Student: The target is a polyketide cyclase from Actinomycetota, or possibly one domain of it.

Target sequence: MADKQRISTTRRISAPAERIFELVTDPDGHVRIDGSGMLVAAGDARRVTRAGDAFEMDMDREPLGDLPLGKYRVRNVVTRIEPDALVEWTVGGVDHPPIGHVYGYALASVDDHTTDVTSYCDWSAVSEKWKARVSWPVVPLTMLEKSLANLDRLVTSPAA

Starting minibinder, 92 residues: SNLEGLTEEEREEERFFRKVREVLKVLRKNPKLFDLIAALISYYYDNGGRISDDDIRRIMREHGFDSEADFPKVKYAFDVILEAHQNYGYPF

Computed backbone of the complex, before any changes:
Amino acid sequence: MADKQRISTTRRISAPAERIFELVTDPDGHVRIDGSGMLVAAGDARRVTRAGDAFEMDMDREPLGDLPLGKYRVRNVVTRIEPDALVEWTVGGVDHPPIGHVYGYALASVDDHTTDVTSYCDWSAVSEKWKARVSWPVVPLTMLEKSLANLDRLVTSPAA
Amino acid sequence: SNLEGLTEEEREEERFFRKVREVLKVLRKNPKLFDLIAALISYYYDNGGRISDDDIRRIMREHGFDSEADFPKVKYAFDVILEAHQNYGYPF
């Protein structure tokens, strides 16, 4: 099969980058945005502001259905963050380091009212052994597309 | 893959992940058993990281399994999946 190591999708959203960034850097915002159905609740976590910031997330594997995990917990660690432009994080176990794949939101301001938002997963830094053990991508592109649709709705809706 | 340069620890890990793959192959062909293992993992996390053999047997009965005759295969599959997740971080 192809040597793909990244998936991404972009949506033009009628909202300022600052408003979008507030939501995508908020762990509770991740739950509200999530198109996979796997994110249940953020742990006791503050909004992320710098690389190395971490937050725990209660997960349910059932919507994806690929593994018999049911409920579990992850620890996400921010790898890169640029104000109003980028937030990127790893996913790992609470007690184990991540295997190296990242998720992110990249924001490119089109004008004061409009932003191109890219959701992505990149597994290029994953070791060869873990590339072989996991079916990549873990989350299909359609779920990233759904997250961007949810984000659009959340930031452009008058009532939230 | 190239196994000849591996340490004994790395070889043990690869043998373990062969078991994981074999268990998953069985579970994917048996939706009822797949759902039982998922329920046991969920219970483990909901119960503070604890599960007894009696808990396993009870949940097996709730899912329509024979809590005595089926117990060895269920216990084996559960232990393998839990170990993969807990001790190796498999996968997120």
């Amino acid at each position: 099969m192809a040597d793909k190591q990244r998936i991404s999708t972009t949506r033009r959203i009628s909202a300022p980058a600052e408003r979008i960034f507030e939501l995508v850097t908020d762990p509770d915002g991740h739950v509200r945005i999530d198109g996979s159905g796997m994110l249940v609740a953020a742990g006791d976590a503050r909004r992320v502001t710098r690389a190395g910031d971490a937050f725990e997330m209660d997960m349910d594997r059932e919507p994806l259905g690929d593994l018999p995990l049911g409920k579990y917990r992850v620890r996400n660690v921010v790898t890169r963050i640029e104000p109003d432009a980028l937030v990127e994080w790893t996913v790992g176990g609470v007690d184990h380091p991540p295997i190296g794949h990242v998720y992110g939101y990249a924001l490119a301001s089109v004008d004061d009212h409009t932003t191109d938002v890219t959701s992505y997963c990149d597994w290029s830094a994953v070791s060869e052994k873990w590339k072989a053990r996991v079916s990549w991508p873990v989350v299909p592109l359609t779920m990233l597309e759904k997250s961007l649709a949810n984000l659009d709705r959340l930031v452009t809706s008058p009532a939230a | 893959s190239n196994l000849e340069g591996l340490t004994e620890e790395e070889r043990e890990e690869e043998r373990f992940f062969r078991k994981v793959r074999e268990v998953l192959k069985v579970l994917r062909k048996n939706p009822k058993l797949f759902d039982l293992i998922a329920a046991l993992i969920s219970y483990y996390y909901d119960n503070g990281g604890r599960i007894s053999d009696d808990d396993i047997r009870r949940i097996m009965r709730e899912h329509g399994f024979d809590s005595e005759a089926d117990f060895p295969k269920v216990k084996y599959a559960f232990d393998v999946i839990l170990e993969a997740h807990q001790n190796y971080g498999y996968p997120f």

Where does the binder sit?

Tutor: Every structure and binding effect here is predicted, not measured. The site centres on a target loop carrying Asp66, Leu67, Pro68 and Leu69, followed by a strand with Lys71, Tyr72 and Val74. Nearby, a target helix presents Lys129, Trp130 and Arg133. The binder meets this surface with helices 1, 2 and 4 and its tail. Each mutant is compared with the parent sequence, meaning the best design so far.

Student: What does F17D/I81L do?

Tutor: Predicted affinity is far lower. In binder helix 1, Phe17 lies against the target's Trp130 and Arg133; aspartate forms a salt bridge with the arginine but leaves the tryptophan. Leu81, in helix 4, still meets target Pro68. Elsewhere, binder Arg28 and Tyr90 lose contacts with the target loop. Losing the aromatic ring is a likely cause, though the substitutions are not separated.

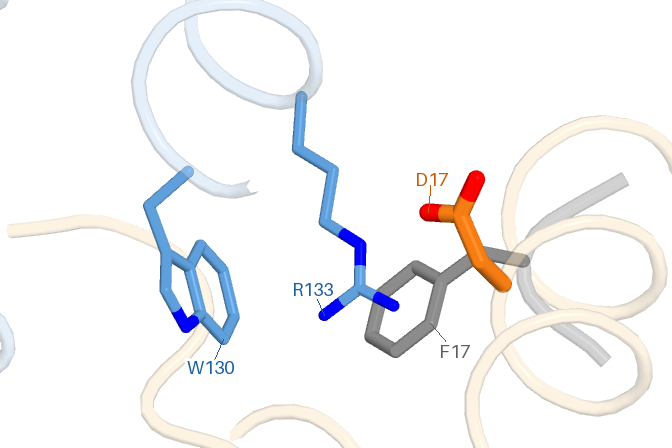
F17D beside target Trp130 and Arg133, with the old side chain gray, the new one orange and target residues blue. Only one of the repeated predictions is pictured each time, with dashes for its possible hydrogen bonds; a bond that most other predictions lack is treated as absent in the text.

Student: And F34V/F92A?

Tutor: A large predicted loss. Phe34, in binder helix 2, covers target Asp66, Leu67 and Pro68, while the tail's Phe92 rests on target Val74, Val91, Gly92 and Gly93. Shrinking both probably removes much nonpolar contact, but the mutant cannot be placed reliably, so its contacts are unknown.

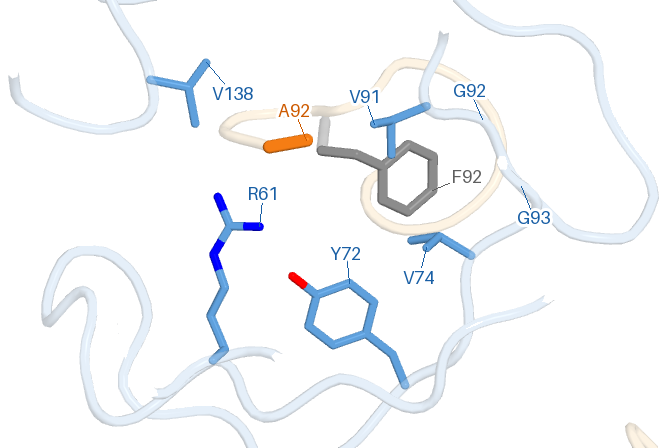
F92A with target residues including Tyr72, Val74 and Val91.

Student: What about F34D/F92Y?

Tutor: Predicted affinity is again far lower, and the binding mode is uncertain. Aspartate would bring a charge close to the target's acidic Asp66 and nonpolar Leu67, and tyrosine would add a hydroxyl near its valines. Either could be costly, but that is inference from the parent structure.

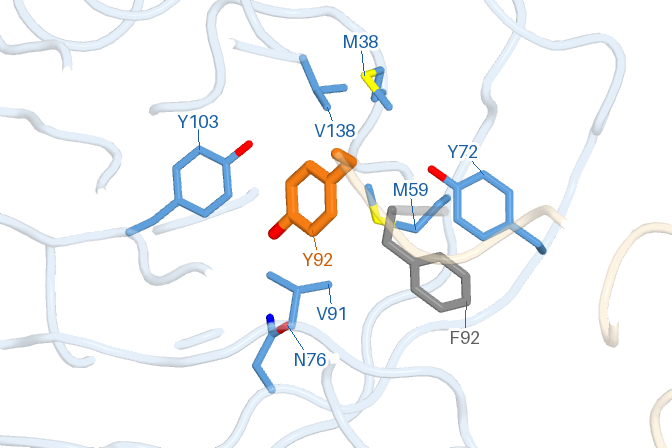
F92Y with target residues including Met59, Tyr72 and Val91.

Student: How does F17D/R28F fare?

Tutor: Its predicted affinity is lower. Binder Asp17 again pairs with target Arg133 and gives up Trp130. Also in helix 1, Arg28 donates a hydrogen bond to the backbone of target Asp66, whereas phenylalanine can only lean on that residue. Binder Phe34 and Ser42 lose some packing too. Both substitutions may contribute.

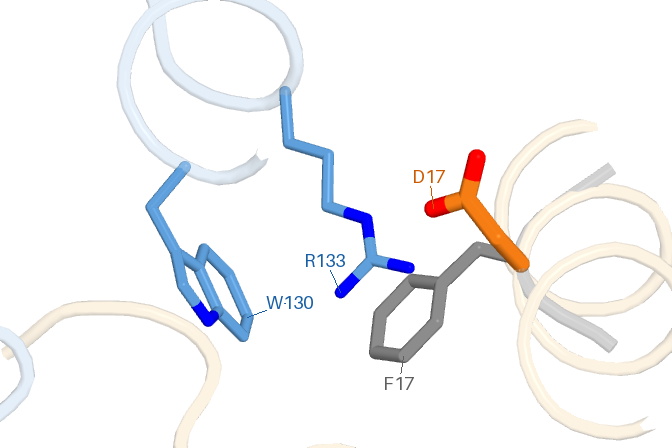
F17D near target Trp130 and Arg133.

Student: What happens with Q86S/Y90V?

Tutor: Predicted affinity is about the same, so the parent sequence stays. Position 86, in binder helix 4, bonds to target His96 through its backbone, which serine also supplies. In the tail, Tyr90 contacts target Leu67, Trp130 and Arg133, with a hydrogen bond to the arginine's backbone; valine merely grazes Trp130. A new backbone hydrogen bond from binder Pro91 to target Arg61 may compensate, or the tyrosine may matter less than its contacts suggest.

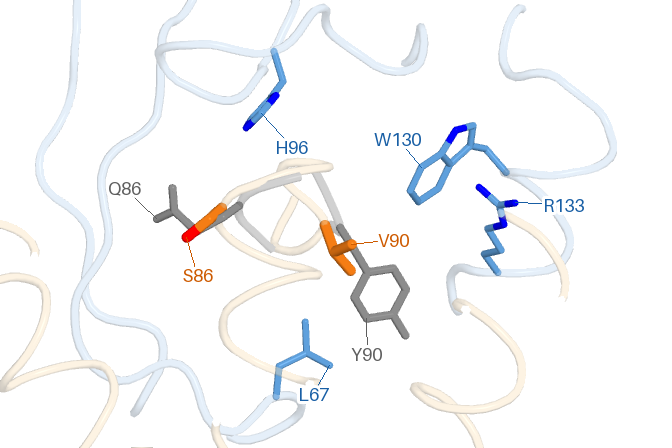
Q86S/Y90V with target Leu67, His96, Trp130 and Arg133.

Student: And E13D/F17Q?

Tutor: The predicted loss is large. In helix 1, the shorter Asp13 keeps the salt bridges to target Lys129 and Arg133 but no longer lies along the arginine. Gln17 reaches Arg133 but not Trp130. Binder Glu14 also loses its bridge to Arg133, and Phe34 and Ser42 lose some packing. Charge pairing alone seems insufficient at this target helix.

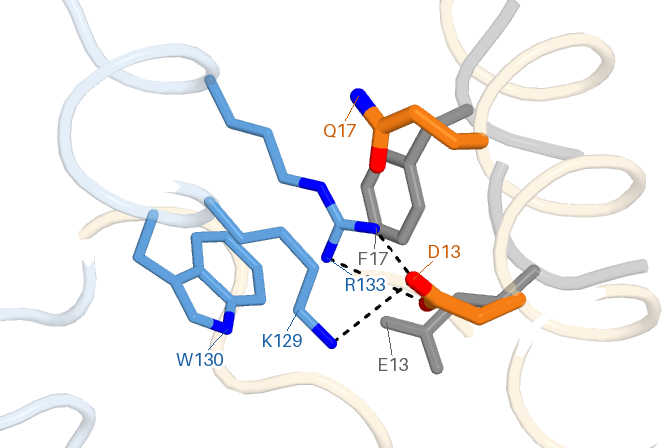
E13D/F17Q facing target Lys129, Trp130 and Arg133.

Student: What does P91L do alone?

Tutor: It lowers predicted affinity. Pro91, in the binder's tail, sits against target Leu67; leucine meets Ile99 and Trp130 instead. Proline's ring restricts the backbone, so it may hold the tail in a useful shape that new hydrophobic contacts cannot make up for.

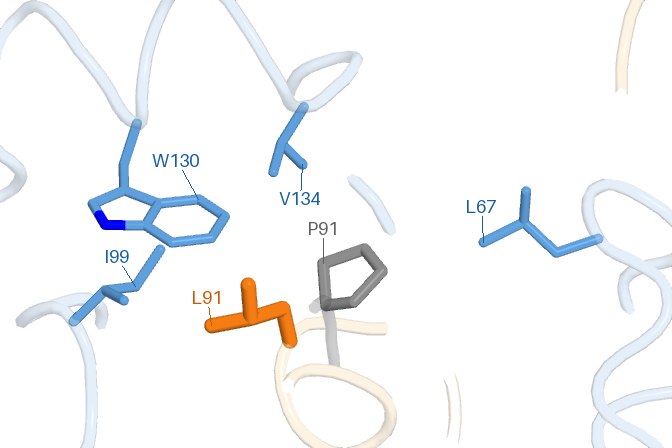
P91L among target Leu67, Ile99, Trp130 and Val134.

Student: How about L27K/Y45I?

Tutor: That is a predicted loss. Leu27, in binder helix 1, rests on target Pro68, and lysine trades this for a hydrogen bond to the backbone of Gly65. In helix 2, Tyr45 lies against target Tyr72, while isoleucine only brushes it and Lys71. Binder Arg28 also loses its bond to target Asp66. The new polar contact probably fails to repay these losses.

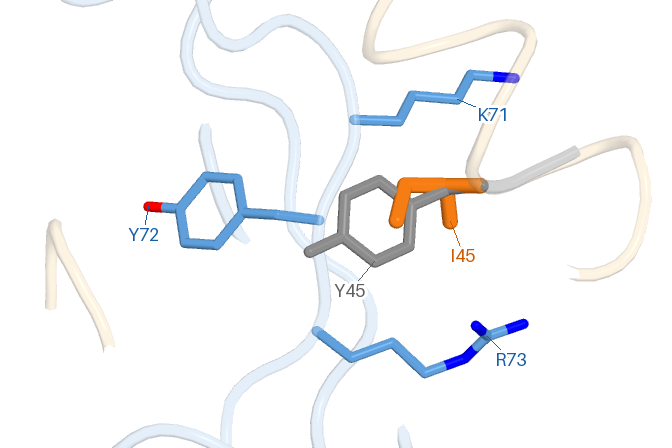
Y45I beside target Lys71, Tyr72 and Arg73.

Student: What comes of E13W/P91I?

Tutor: Far lower predicted affinity. Binder Trp13 reaches target Trp130 but forfeits the salt bridges to Lys129 and Arg133. Ile91 leaves target Leu67 for Ile99, Trp130 and Val134, and its backbone bonds to Arg61. Binder Tyr90 shifts from target Leu67 and Trp130 to Gly92 and Gly93. Lost charge pairing and a rearranged tail are both plausible causes.

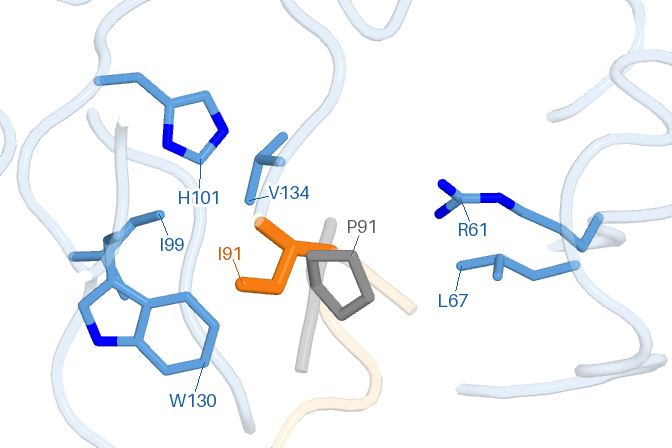
P91I with target residues including Arg61, Leu67, Ile99 and Trp130.

Student: And L3E/R15E?

Tutor: Predicted affinity is essentially unchanged, and the pair is not kept. Neither position 3, in the binder's opening loop, nor 15, in helix 1, has a lasting target contact before or after. The added negative charge presumably lies too far away to matter.

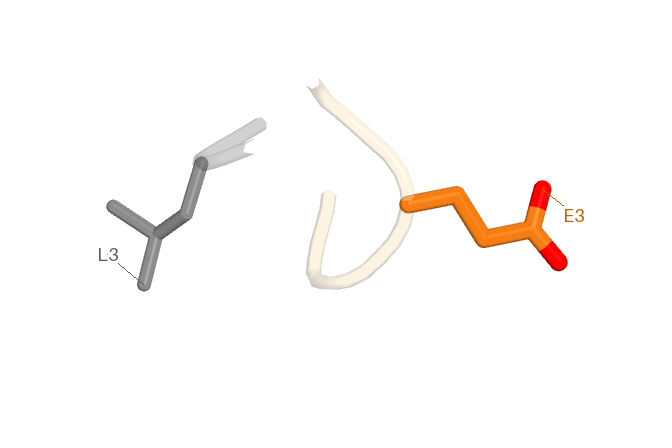
L3E, with the old binder laid onto the new pose and no target residue near enough to draw.

Student: What about I37Y/S42A?

Tutor: This mutant has lower predicted affinity. Both positions are in binder helix 2. Ser42 hydrogen-bonds to the backbone of target Lys71, and alanine, lacking the hydroxyl, loses touch. Tyr37 meets target Pro68 as isoleucine does, and binder Ile41 joins it, but Leu24 and Ile81 come off that proline and Tyr45 leaves target Tyr72. The bulkier ring may crowd its neighbours, adding to the cost of the missing bond.

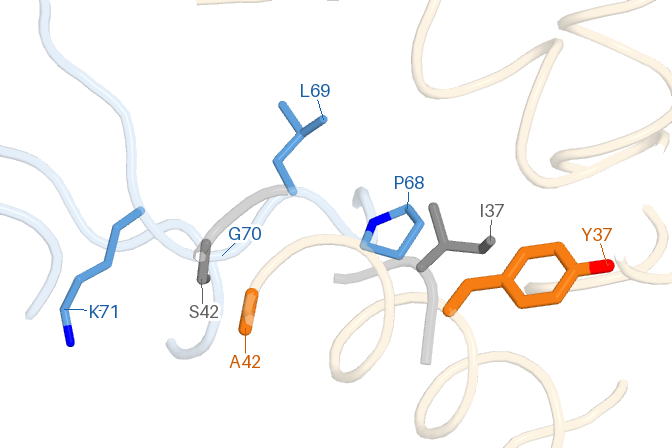
I37Y/S42A along target Pro68, Leu69, Gly70 and Lys71.

Student: What does A38S do?

Tutor: It leaves predicted affinity about level, so alanine stays. Either residue at this helix 2 position sits against target Pro68, and the hydroxyl finds no hydrogen-bond partner on the target.

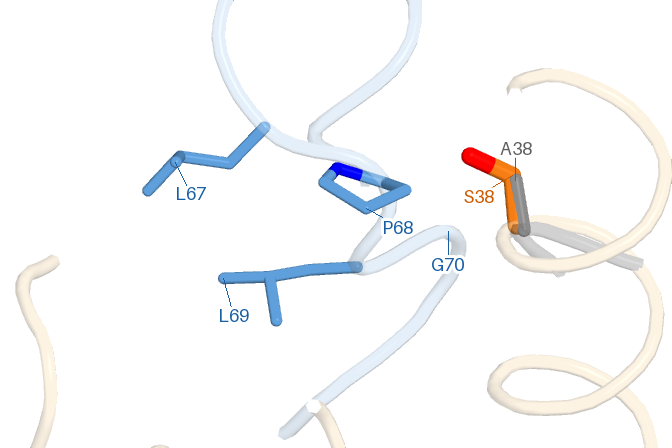
A38S beside target Leu67, Pro68, Leu69 and Gly70.

Student: How does Y43F/Y45H fare?

Tutor: Predicted affinity is higher, and this becomes the parent sequence. In helix 2, position 43 has no persistent target contact with either ring. His45 keeps the contact with target Tyr72 that isoleucine nearly loses, suggesting that a flat ring suits this spot. Binder Ser42 loses its packing against target Lys71, however. The contacts do not explain the gain, and neither substitution can be credited alone.

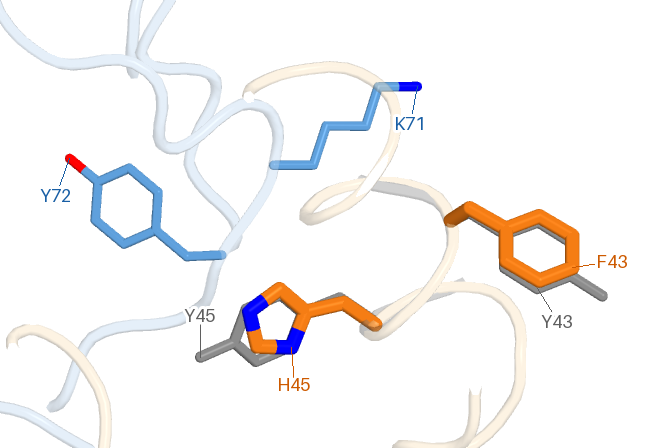
Y43F/Y45H with target Lys71 and Tyr72.

Student: And A38G, on that parent sequence?

Tutor: There is no clear change in predicted affinity, and it is not carried forward. Without alanine's methyl group against target Pro68, glycine only skims Pro68, Leu69 and Gly70. Together with A38S, this suggests that several small residues serve about equally here.

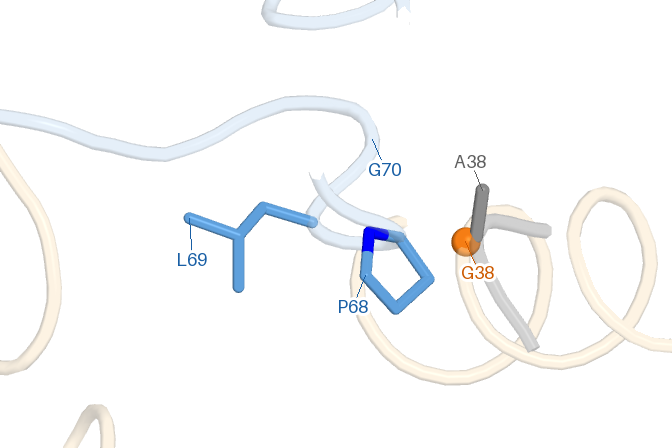
A38G beside target Pro68, Leu69 and Gly70.

Student: What happens with Q86T/N87D?

Tutor: A predicted gain, and both substitutions join the parent sequence. In binder helix 4, position 86 makes only glancing contact with target His96 before and after, while position 87 keeps its backbone hydrogen bond to it. Aspartate might suit the histidine electrostatically, but the unchanged contacts leave the cause, and each substitution's share, open.

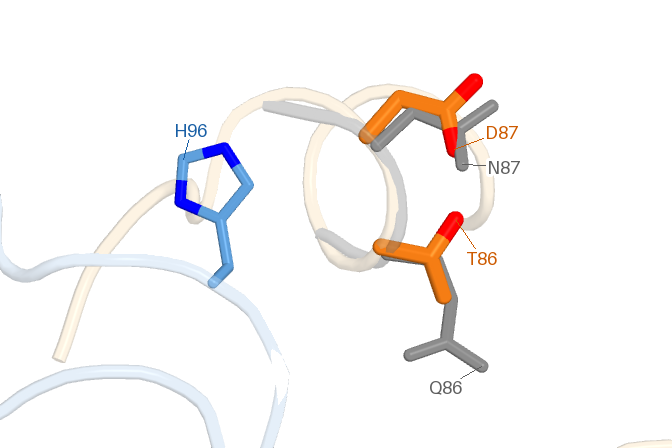
Q86T/N87D near target His96.

Student: What about I41M?

Tutor: Predicted affinity is higher, and the substitution is kept. In helix 2, methionine rests on target Leu69 just as isoleucine does. Around it, binder Ser42 and His45 gain packing against target Lys71, and Asp46 recovers the salt bridge to that lysine seen in the starting design. A flexible, unbranched side chain may let the helix settle more snugly against the target strand.

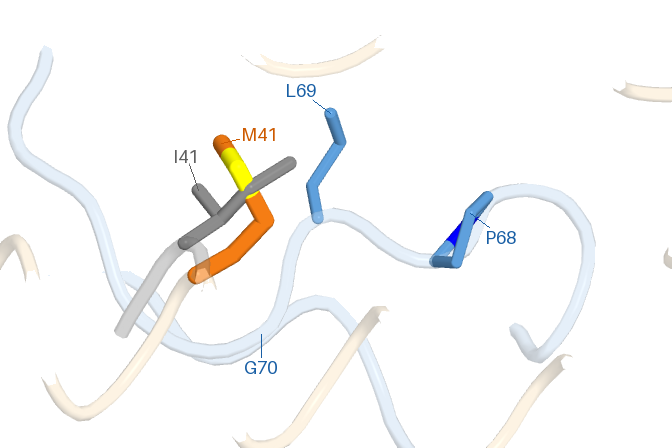
I41M beside target Pro68, Leu69 and Gly70.

Student: Which design is best overall?

Tutor: The one carrying I41M/Y43F/Y45H/Q86T/N87D. Its predicted affinity is far higher than the starting design's, and its interface is modelled with confidence.

Final sequence: SNLEGLTEEEREEERFFRKVREVLKVLRKNPKLFDLIAALMSFYHDNGGRISDDDIRRIMREHGFDSEADFPKVKYAFDVILEAHTDYGYPF

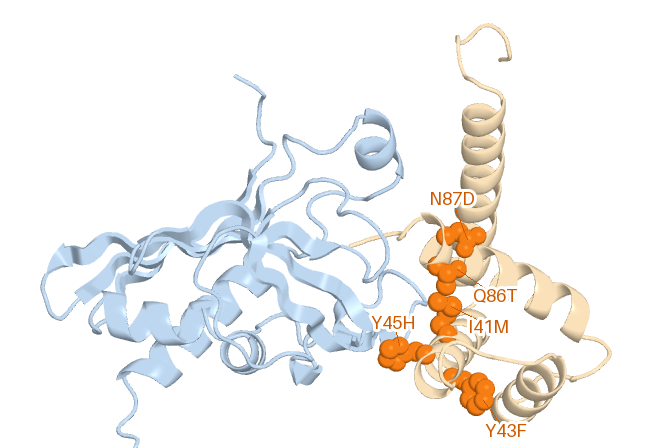
The whole final complex, with the target pale blue, the binder pale orange and side chains that differ from the start as orange spheres.

Student: So what does this target want from a binder?

Tutor: The predictions favor a nonpolar cradle for the target's Leu67, Pro68 and Leu69, built from binder Leu24, Leu27, Phe34, Ile37, Met41 and Ile81, with a small residue at 38. Methionine at 41 is the only gain traced to a single substitution. Along target Lys71 and Tyr72, the best design offers a hydroxyl at 42, a flat ring at 45 and an acid at 46.

At the target's Lys129, Trp130 and Arg133, the predictions favor binder glutamates at 13 and 14 beside an aromatic Phe17. In the tail they favor Pro91 against target Leu67, and probably Phe92 against Val74 and Val91. Binder Thr86 and Asp87 are favored as a pair near target His96, while positions 3, 15 and 90 appear tolerant of the changes tried.

They disfavor replacing Pro91 with a larger aliphatic residue. They also argue against polar residues at 17, charges or extra bulk in the cradle, shrinking Phe34 and Phe92, and removing the acid at 13 or the hydroxyl at 42, though those warnings rest on paired substitutions.